# Mutating a minibinder against a bacterial reverse transcriptase

The target is a bacterial reverse transcriptase, an enzyme that copies RNA into DNA, and the sequence used here may cover only one domain. The binding site combines a largely hydrophobic helical surface with neighbouring strands that carry several basic side chains.

Target sequence: MLTSLHHLIDCEWMLEAYRLTRKDGAPGIDGMMATDYEANLEANLGDLLARIKSGRYIAPPVRRHYIPKADGTERPLGIPTLEDKVAQRAILLLLEPIYETDCGFHGS

Starting minibinder, 86 residues: QAKRELLKLILKFIKKKEDDEDDDIRTFFINFFMIYFLTPGGPEEASRQLLEALEELYERFEDEDDPEDREILKEIKKYLKKLLEQ

The two are predicted to dock like this:
């Protein structure tokens, strides 16, 4: 069940989430770049994992940014921090098998 | 199994927005899952946080300009109301 799935999140899970996270995006509110985060990758992911498993993880605010569109209006962006992007990816990895199982096995 | 339908609809929206990693509604839904499924205070603390987020979320649903997005979000709103009212 979903309430037991946080046991699946370990260091290997966080490494895979980091691998899948884009490294060339704009930084969020904390200014963290992938090159800075990678300097202490295992320690940073370990600390993030500990915060997630203890329930202490709270997503930081996004950085507000606007880009122009071809029609003259603006598209608002909410740029998450690099670490939050990793946390988001870890959650999406957890949810993908649940979606595939529900679609593929029982029908109703 | 309103939870399963809600999950499927939210994941469908997130996949539709895969080119928009900085999209506000996409980020909101992912954080919604973090709060709902991983908050150690259990459903009661998650429910309070979800109620506050839902008022803001519904407003954004109605203001979405893309008609396809509004339709998906309308269905999500329906299941979310069922789930939280029990």
């Amino acid at each position: 069940m979903l309430t037991s799935l946080h046991h699946l999140i370990d260091c290997e899970w966080m490494l895979e989430a980091y691998r899948l996270t884009r490294k060339d995006g704009a930084p969020g509110i904390d200014g963290m770049m992938a090159t800075d985060y990678e300097a202490n990758l295992e320690a940073n992911l370990g600390d993030l994992l500990a915060r997630i498993k203890s329930g202490r993880y709270i997503a930081p605010p996004v950085r507000r940014h606007y880009i122009p569109k071809a029609d003259g209006t603006e598209r608002p962006l909410g740029i998450p921090t690099l670490e939050d992007k990793v946390a988001q990816r870890a959650i999406l990895l957890l949810l993908e098998p649940i979606y595939e199982t529900d679609c593929g096995f029982h029908g109703s | 199994q309103a939870k399963r339908e809600l999950l499927k609809l939210i994941l469908k929206f997130i996949k539709k927005k895969e080119d928009d990693e900085d999209d506000d509604i996409r980020t909101f839904f992912i954080n919604f899952f973090m709060i709902y499924f991983l908050t150690p205070g259990g459903p009661e603390e998650a429910s309070r946080q979800l109620l506050e987020a839902l008022e803001e979320l519904y407003e954004r649903f109605e203001d979405e300009d893309d008609p396809e997005d509004r339709e998906i979000l309308k269905e999500i709103k329906k299941y979310l109301k069922k789930l939280l009212e029990q």

All structures and effects described here are computed, and none has been confirmed by experiment. Each mutant is built on the running best and compared with it. Residues belong to the binder unless labelled as the target's.

## N31→H

N31, in the binder's second helix, only grazes target A59 and Q88. Histidine gives a large predicted gain, and this mutant becomes the running best. H31 rests against target A59 and hydrogen bonds to target D84. The ring probably fills space that asparagine leaves open while offering the carboxylate a polar partner.

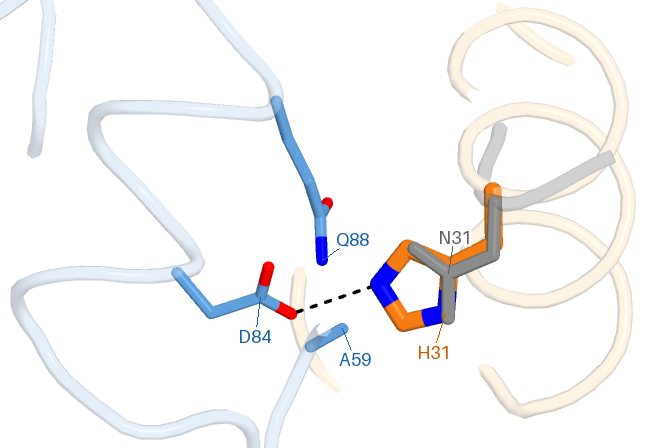
N31→H, with the old side chain in gray, the new one in orange, and target A59, D84 and Q88 in blue. Only one of the repeated predictions is pictured each time, with dashes for its possible hydrogen bonds; only those that persist from model to model count as bonds in the text.

## R26→Q

R26, in helix 2, hydrogen bonds to target Q88 but sits near the like charge of target R89. Predicted affinity decreases sharply with glutamine, so R26 stays. Q26 has no stable partner, and I14, E21 and L38 each lose a contact. Any relief of repulsion seems to be outweighed by a poorer fit across the interface.

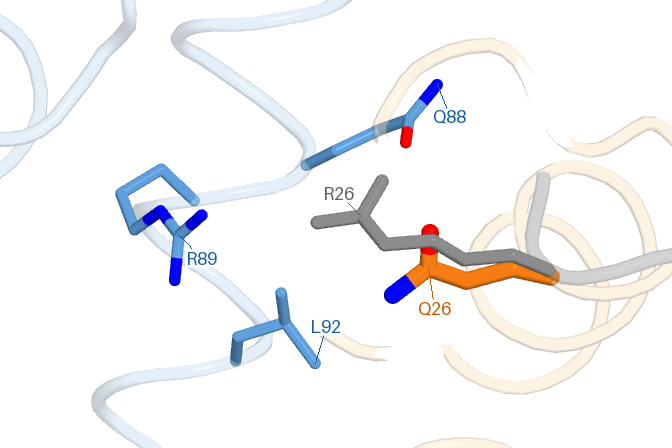
R26→Q beside target Q88, R89 and L92.

## K8→R and F37→I

K8 in helix 1 forms a salt bridge with target D102, while F37 in helix 2 lies against target L2, L5 and L95. Predicted binding is improved, and both mutations carry forward.

R8 now touches target C103, and I37 meets target L2 and H6. Y36 also settles against target L2 and T3, and P43 against target T3, although R26 loses its hydrogen bond. A smaller residue at 37 may let this end of the binder sit closer, but neither mutation is tested alone.

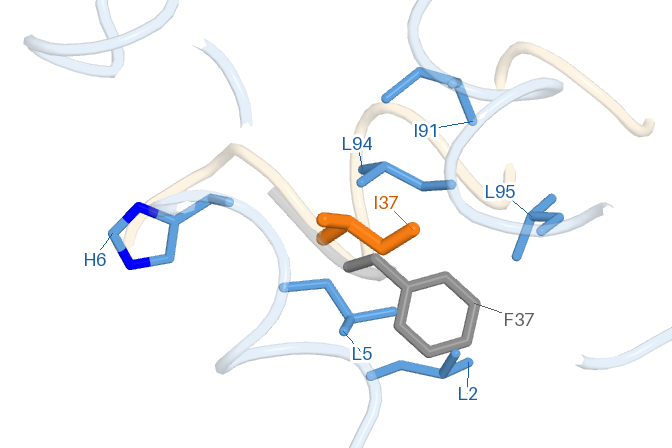
F37→I among target L2, L5, H6, I91, L94 and L95.

## R4→M

R4, near the start of helix 1, makes a salt bridge to target D102. The mutant shows a large predicted loss and is dropped. M4 finds no lasting contact, and R8 leaves target C103. In this background, the charge pair may hold the end of the helix against the target.

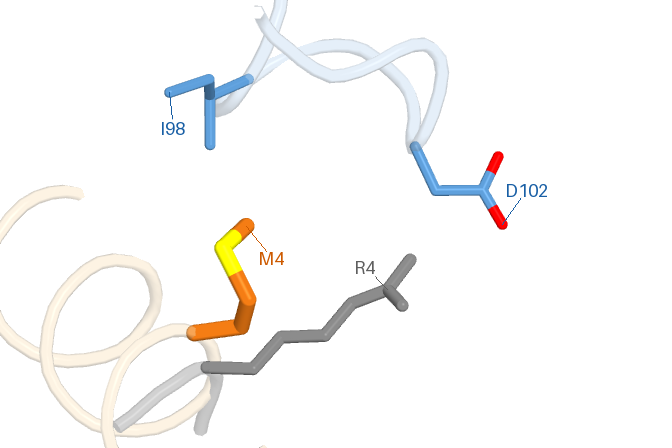
R4→M with target I98 and D102.

## D19→E

D19, in the acidic loop between helices 1 and 2, just brushes target R22. Predicted affinity increases, making this the running best. E19 still only brushes the same arginine, so its own contacts do not explain the gain. Elsewhere, E64 gains a salt bridge to target R75 and D22 loses one to target K85.

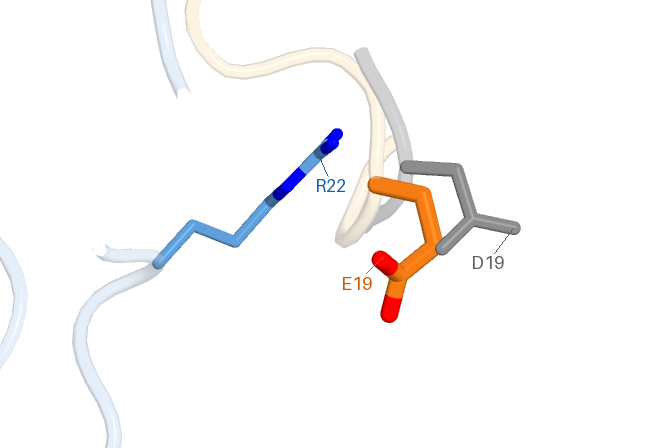
D19→E next to target R22.

## K15→M and E64→S

K15 in helix 1 leans on target Y99, and loop residue E64 pairs with target R75. Predicted binding is greatly reduced, and neither mutation is kept. M15 reaches target L95, E96 and Y99, but S64 has no partner, and the salt bridge from E18 to target R89 disappears. Lost charge pairs may outweigh the added packing, though either mutation could be responsible.

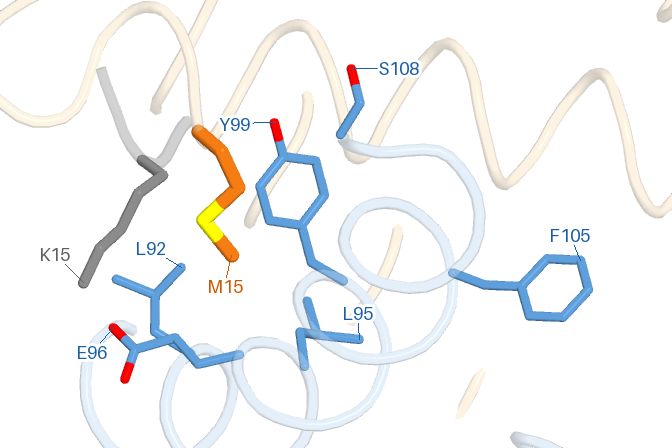
K15→M with nearby target residues, including L92, L95, E96 and Y99.

## Y36→D

Y36, in helix 2, covers target L2 and T3. Aspartate brings a predicted loss, so tyrosine stays. D36 makes no steady contact, while I37 separates from target H6 and P43 from target T3. A short, charged side chain is probably a poor substitute for the ring's broad packing surface.

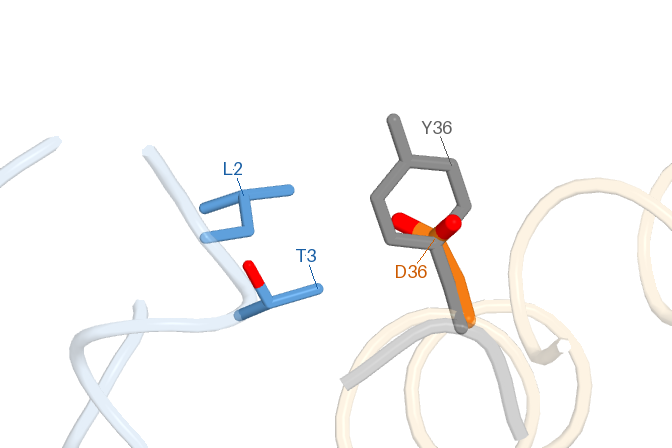
Y36→D beside target L2 and T3.

## E19→I and E21→N

In the acidic loop, E19 skims target R22, while E21 lies against target R22 and K85 and forms a salt bridge with the latter. Together the mutations cause a large predicted loss and are discarded. Neither new residue engages the target. Removing negative charge beside basic residues is a plausible cause, though the two effects cannot be separated.

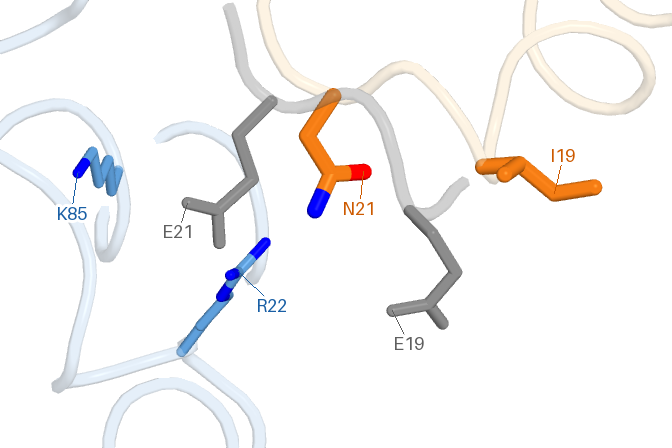
E19→I and E21→N with target R22 and K85.

## L38→Q

L38, in helix 2, nestles against target I52 and I91. Predicted affinity decreases steeply, and leucine is retained. Q38 instead touches target G55 and hydrogen bonds to the backbone of target Y57. That bond apparently cannot make up for leaving the two hydrophobic isoleucines.

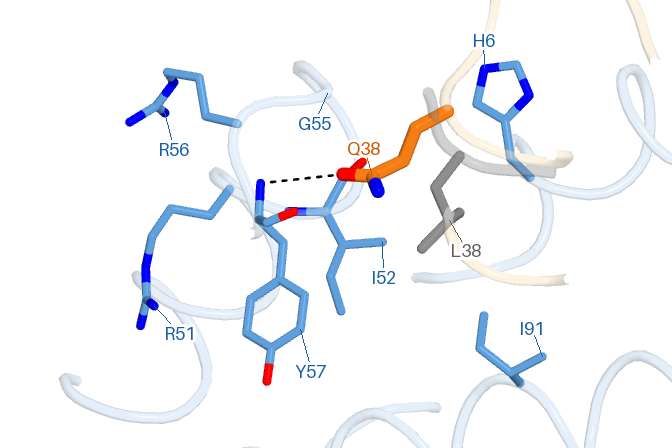
L38→Q with surrounding target residues, including I52, G55, Y57 and I91.

## L7→I

L7, in helix 1, has only a glancing contact with target I98 in the running best. Predicted binding is essentially unchanged, and L7 stays. I7 makes no consistent contact, which suggests that this peripheral position has little to lose from a conservative swap.

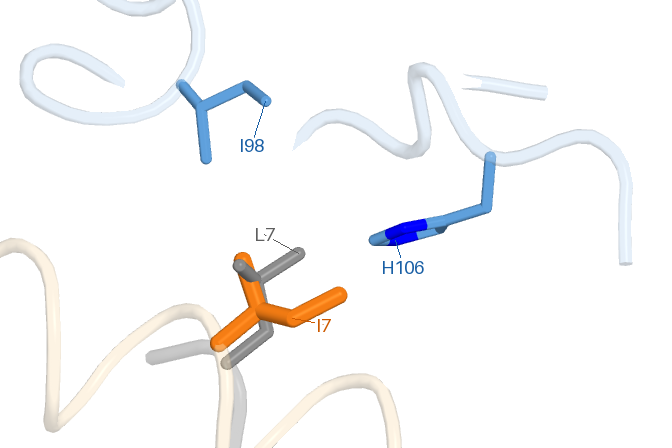
L7→I near target I98 and H106.

## L38→A and P40→A

L38 contacts target I52 and I91, and P40, in the following loop, lightly touches target G55. The result is a large predicted loss, so the pair is set aside. A40 meets target M1, but A38 has no stable contact, and Y36 and I37 lose packing too. Alanine is probably too short to replace leucine, although removing the proline may also matter.

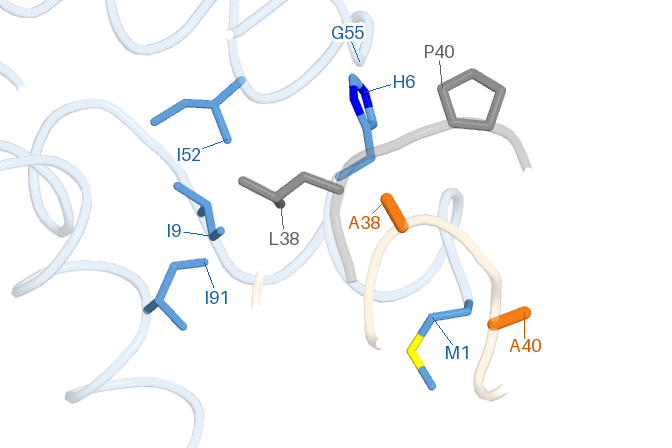
L38→A and P40→A with target M1, H6, I9, I52, G55 and I91.

## E21→R

Loop residue E21 touches target R22 and pairs with target K85. Reversing its charge reduces predicted binding, and the running best stands. R21 loses the salt bridge and sits near the positive charge of target R22. Both substitutions tried here are consistent with a preference for an acid.

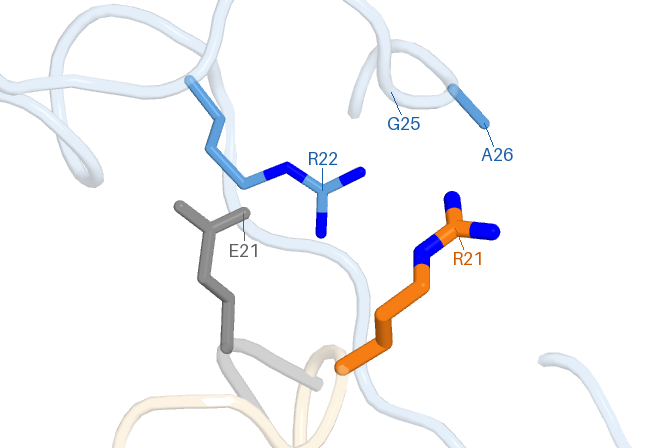
E21→R near target R22, G25 and A26, with the old binder laid onto the new pose.

## L38→E

This mutation puts a charge where L38 meets target I52 and I91. Predicted binding is much reduced, and the mutant is rejected. E38 only grazes target H6, I52 and G55. Burying a carboxylate is costly, and all three replacements at this position point to a need for nonpolar bulk.

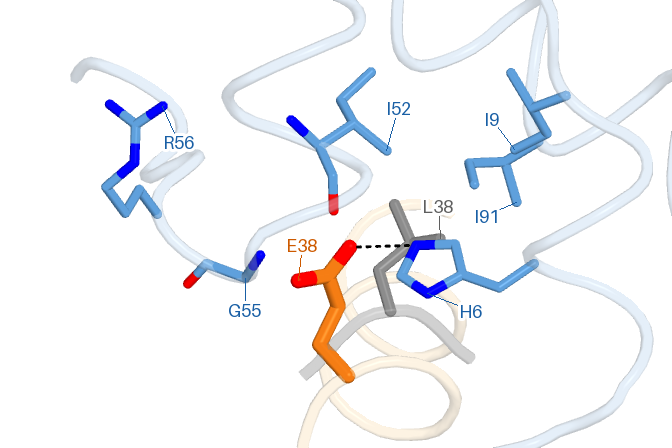
L38→E with nearby target residues, including H6, I52, G55 and I91.

## I30→P and E64→M

I30, within helix 2, sits against target Q88 and L92, while E64 pairs with target R75. Predicted affinity decreases greatly, and neither change carries forward. The mutant cannot be placed reliably on the target, so its contacts are unknown. Proline likely disrupts the helix, but removing the charge at 64 may contribute.

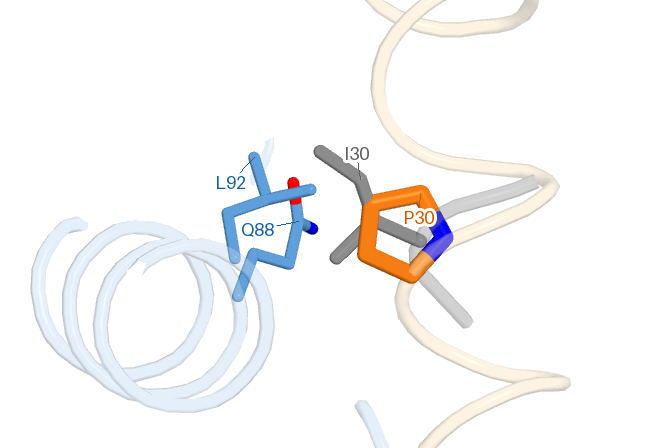
I30→P with target Q88 and L92.

## R4→M and L11→M

In the current running best, R4 no longer has a steady partner, while L11, also in helix 1, contacts target L95, I98 and Y99. Predicted binding is about unchanged, and the mutations are not adopted.

M4 brushes target I98, and M11 keeps contact with target L95 and Y99. The contrast with R4→M alone may arise because there is now no salt bridge to lose, although compensation by M11 is also possible.

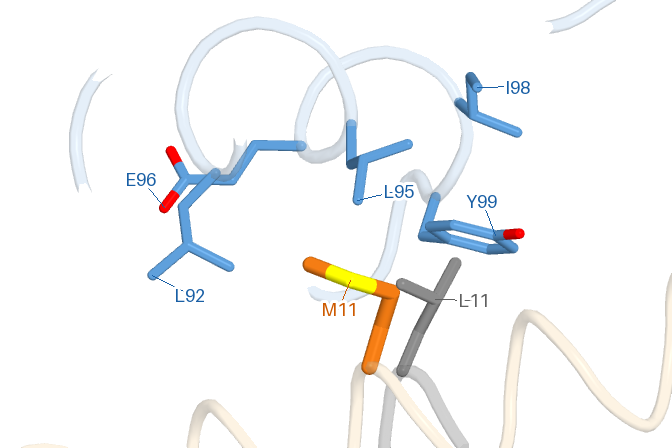
L11→M among target L92, L95, E96, I98 and Y99.

## I14→P

I14, in helix 1, rests on target L92. Proline produces a large predicted loss, so isoleucine remains. No trustworthy bound arrangement emerges. Proline lacks the backbone NH needed for helical hydrogen bonding, so the damage probably extends beyond one lost contact.

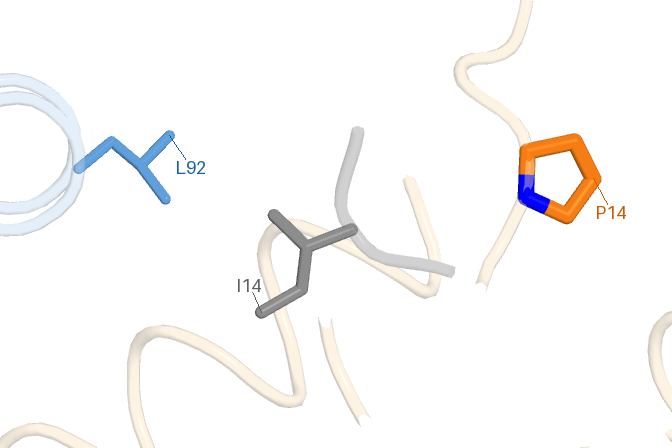
I14→P beside target L92, with the mutant laid onto the earlier design's pose.

## E19→D and H31→N

These mutations restore two starting residues. E19 grazes target R22, while H31 touches target A59 and hydrogen bonds to target D84. Predicted affinity decreases, so E19 and H31 stay.

D19 lightly touches target R22 and R89, and N31 loses the hydrogen bond and barely reaches target A59. This agrees with the earlier single mutants, where position 31 has the larger effect.

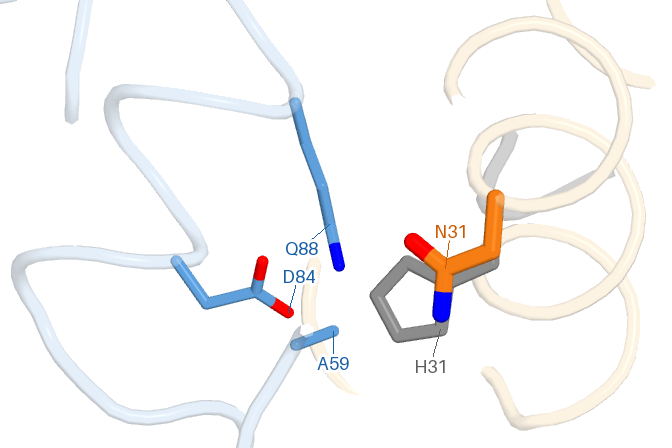
H31→N with target A59, D84 and Q88.

## The final design

The best design overall carries K8→R, D19→E, N31→H and F37→I. It shows a large predicted gain over the start, and its interface is modelled with confidence.

Final sequence: QAKRELLRLILKFIKKKEEDEDDDIRTFFIHFFMIYILTPGGPEEASRQLLEALEELYERFEDEDDPEDREILKEIKKYLKKLLEQ

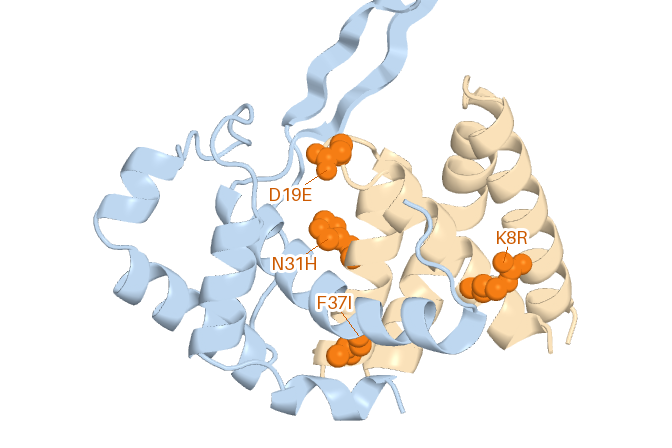
The final complex, with the target in pale blue, the binder in pale orange, and side chains that differ from the start as orange spheres.

## What this target wants from a binder

The predictions favor two intact helices presenting a hydrophobic face. In helix 1, L11 and I14 cover target L92, L95, I98 and Y99. In helix 2, I30, F33 and M34 line the target helix from A87 to L95, although positions 33 and 34 are untested. The clearest preference is for leucine at 38, against target I52 and I91. Nearby, an aromatic residue at 36 suits target L2 and T3, and isoleucine at 37 is favored when introduced together with R8.

Among polar positions, the predictions favor histidine at 31, facing target D84, and arginine over glutamine at 26. They also favor an acidic loop, with glutamate at 19 and 21 near target R22 and K85. In the final model, E18, D23, D24, E64 and D65 pair with further basic target residues.

The changes to avoid are proline within the contact helices, small or polar residues at 38, aspartate at 36, and loss of negative charge at 21. A new contact alone is a poor guide, since several mutants gain one while predicted binding falls.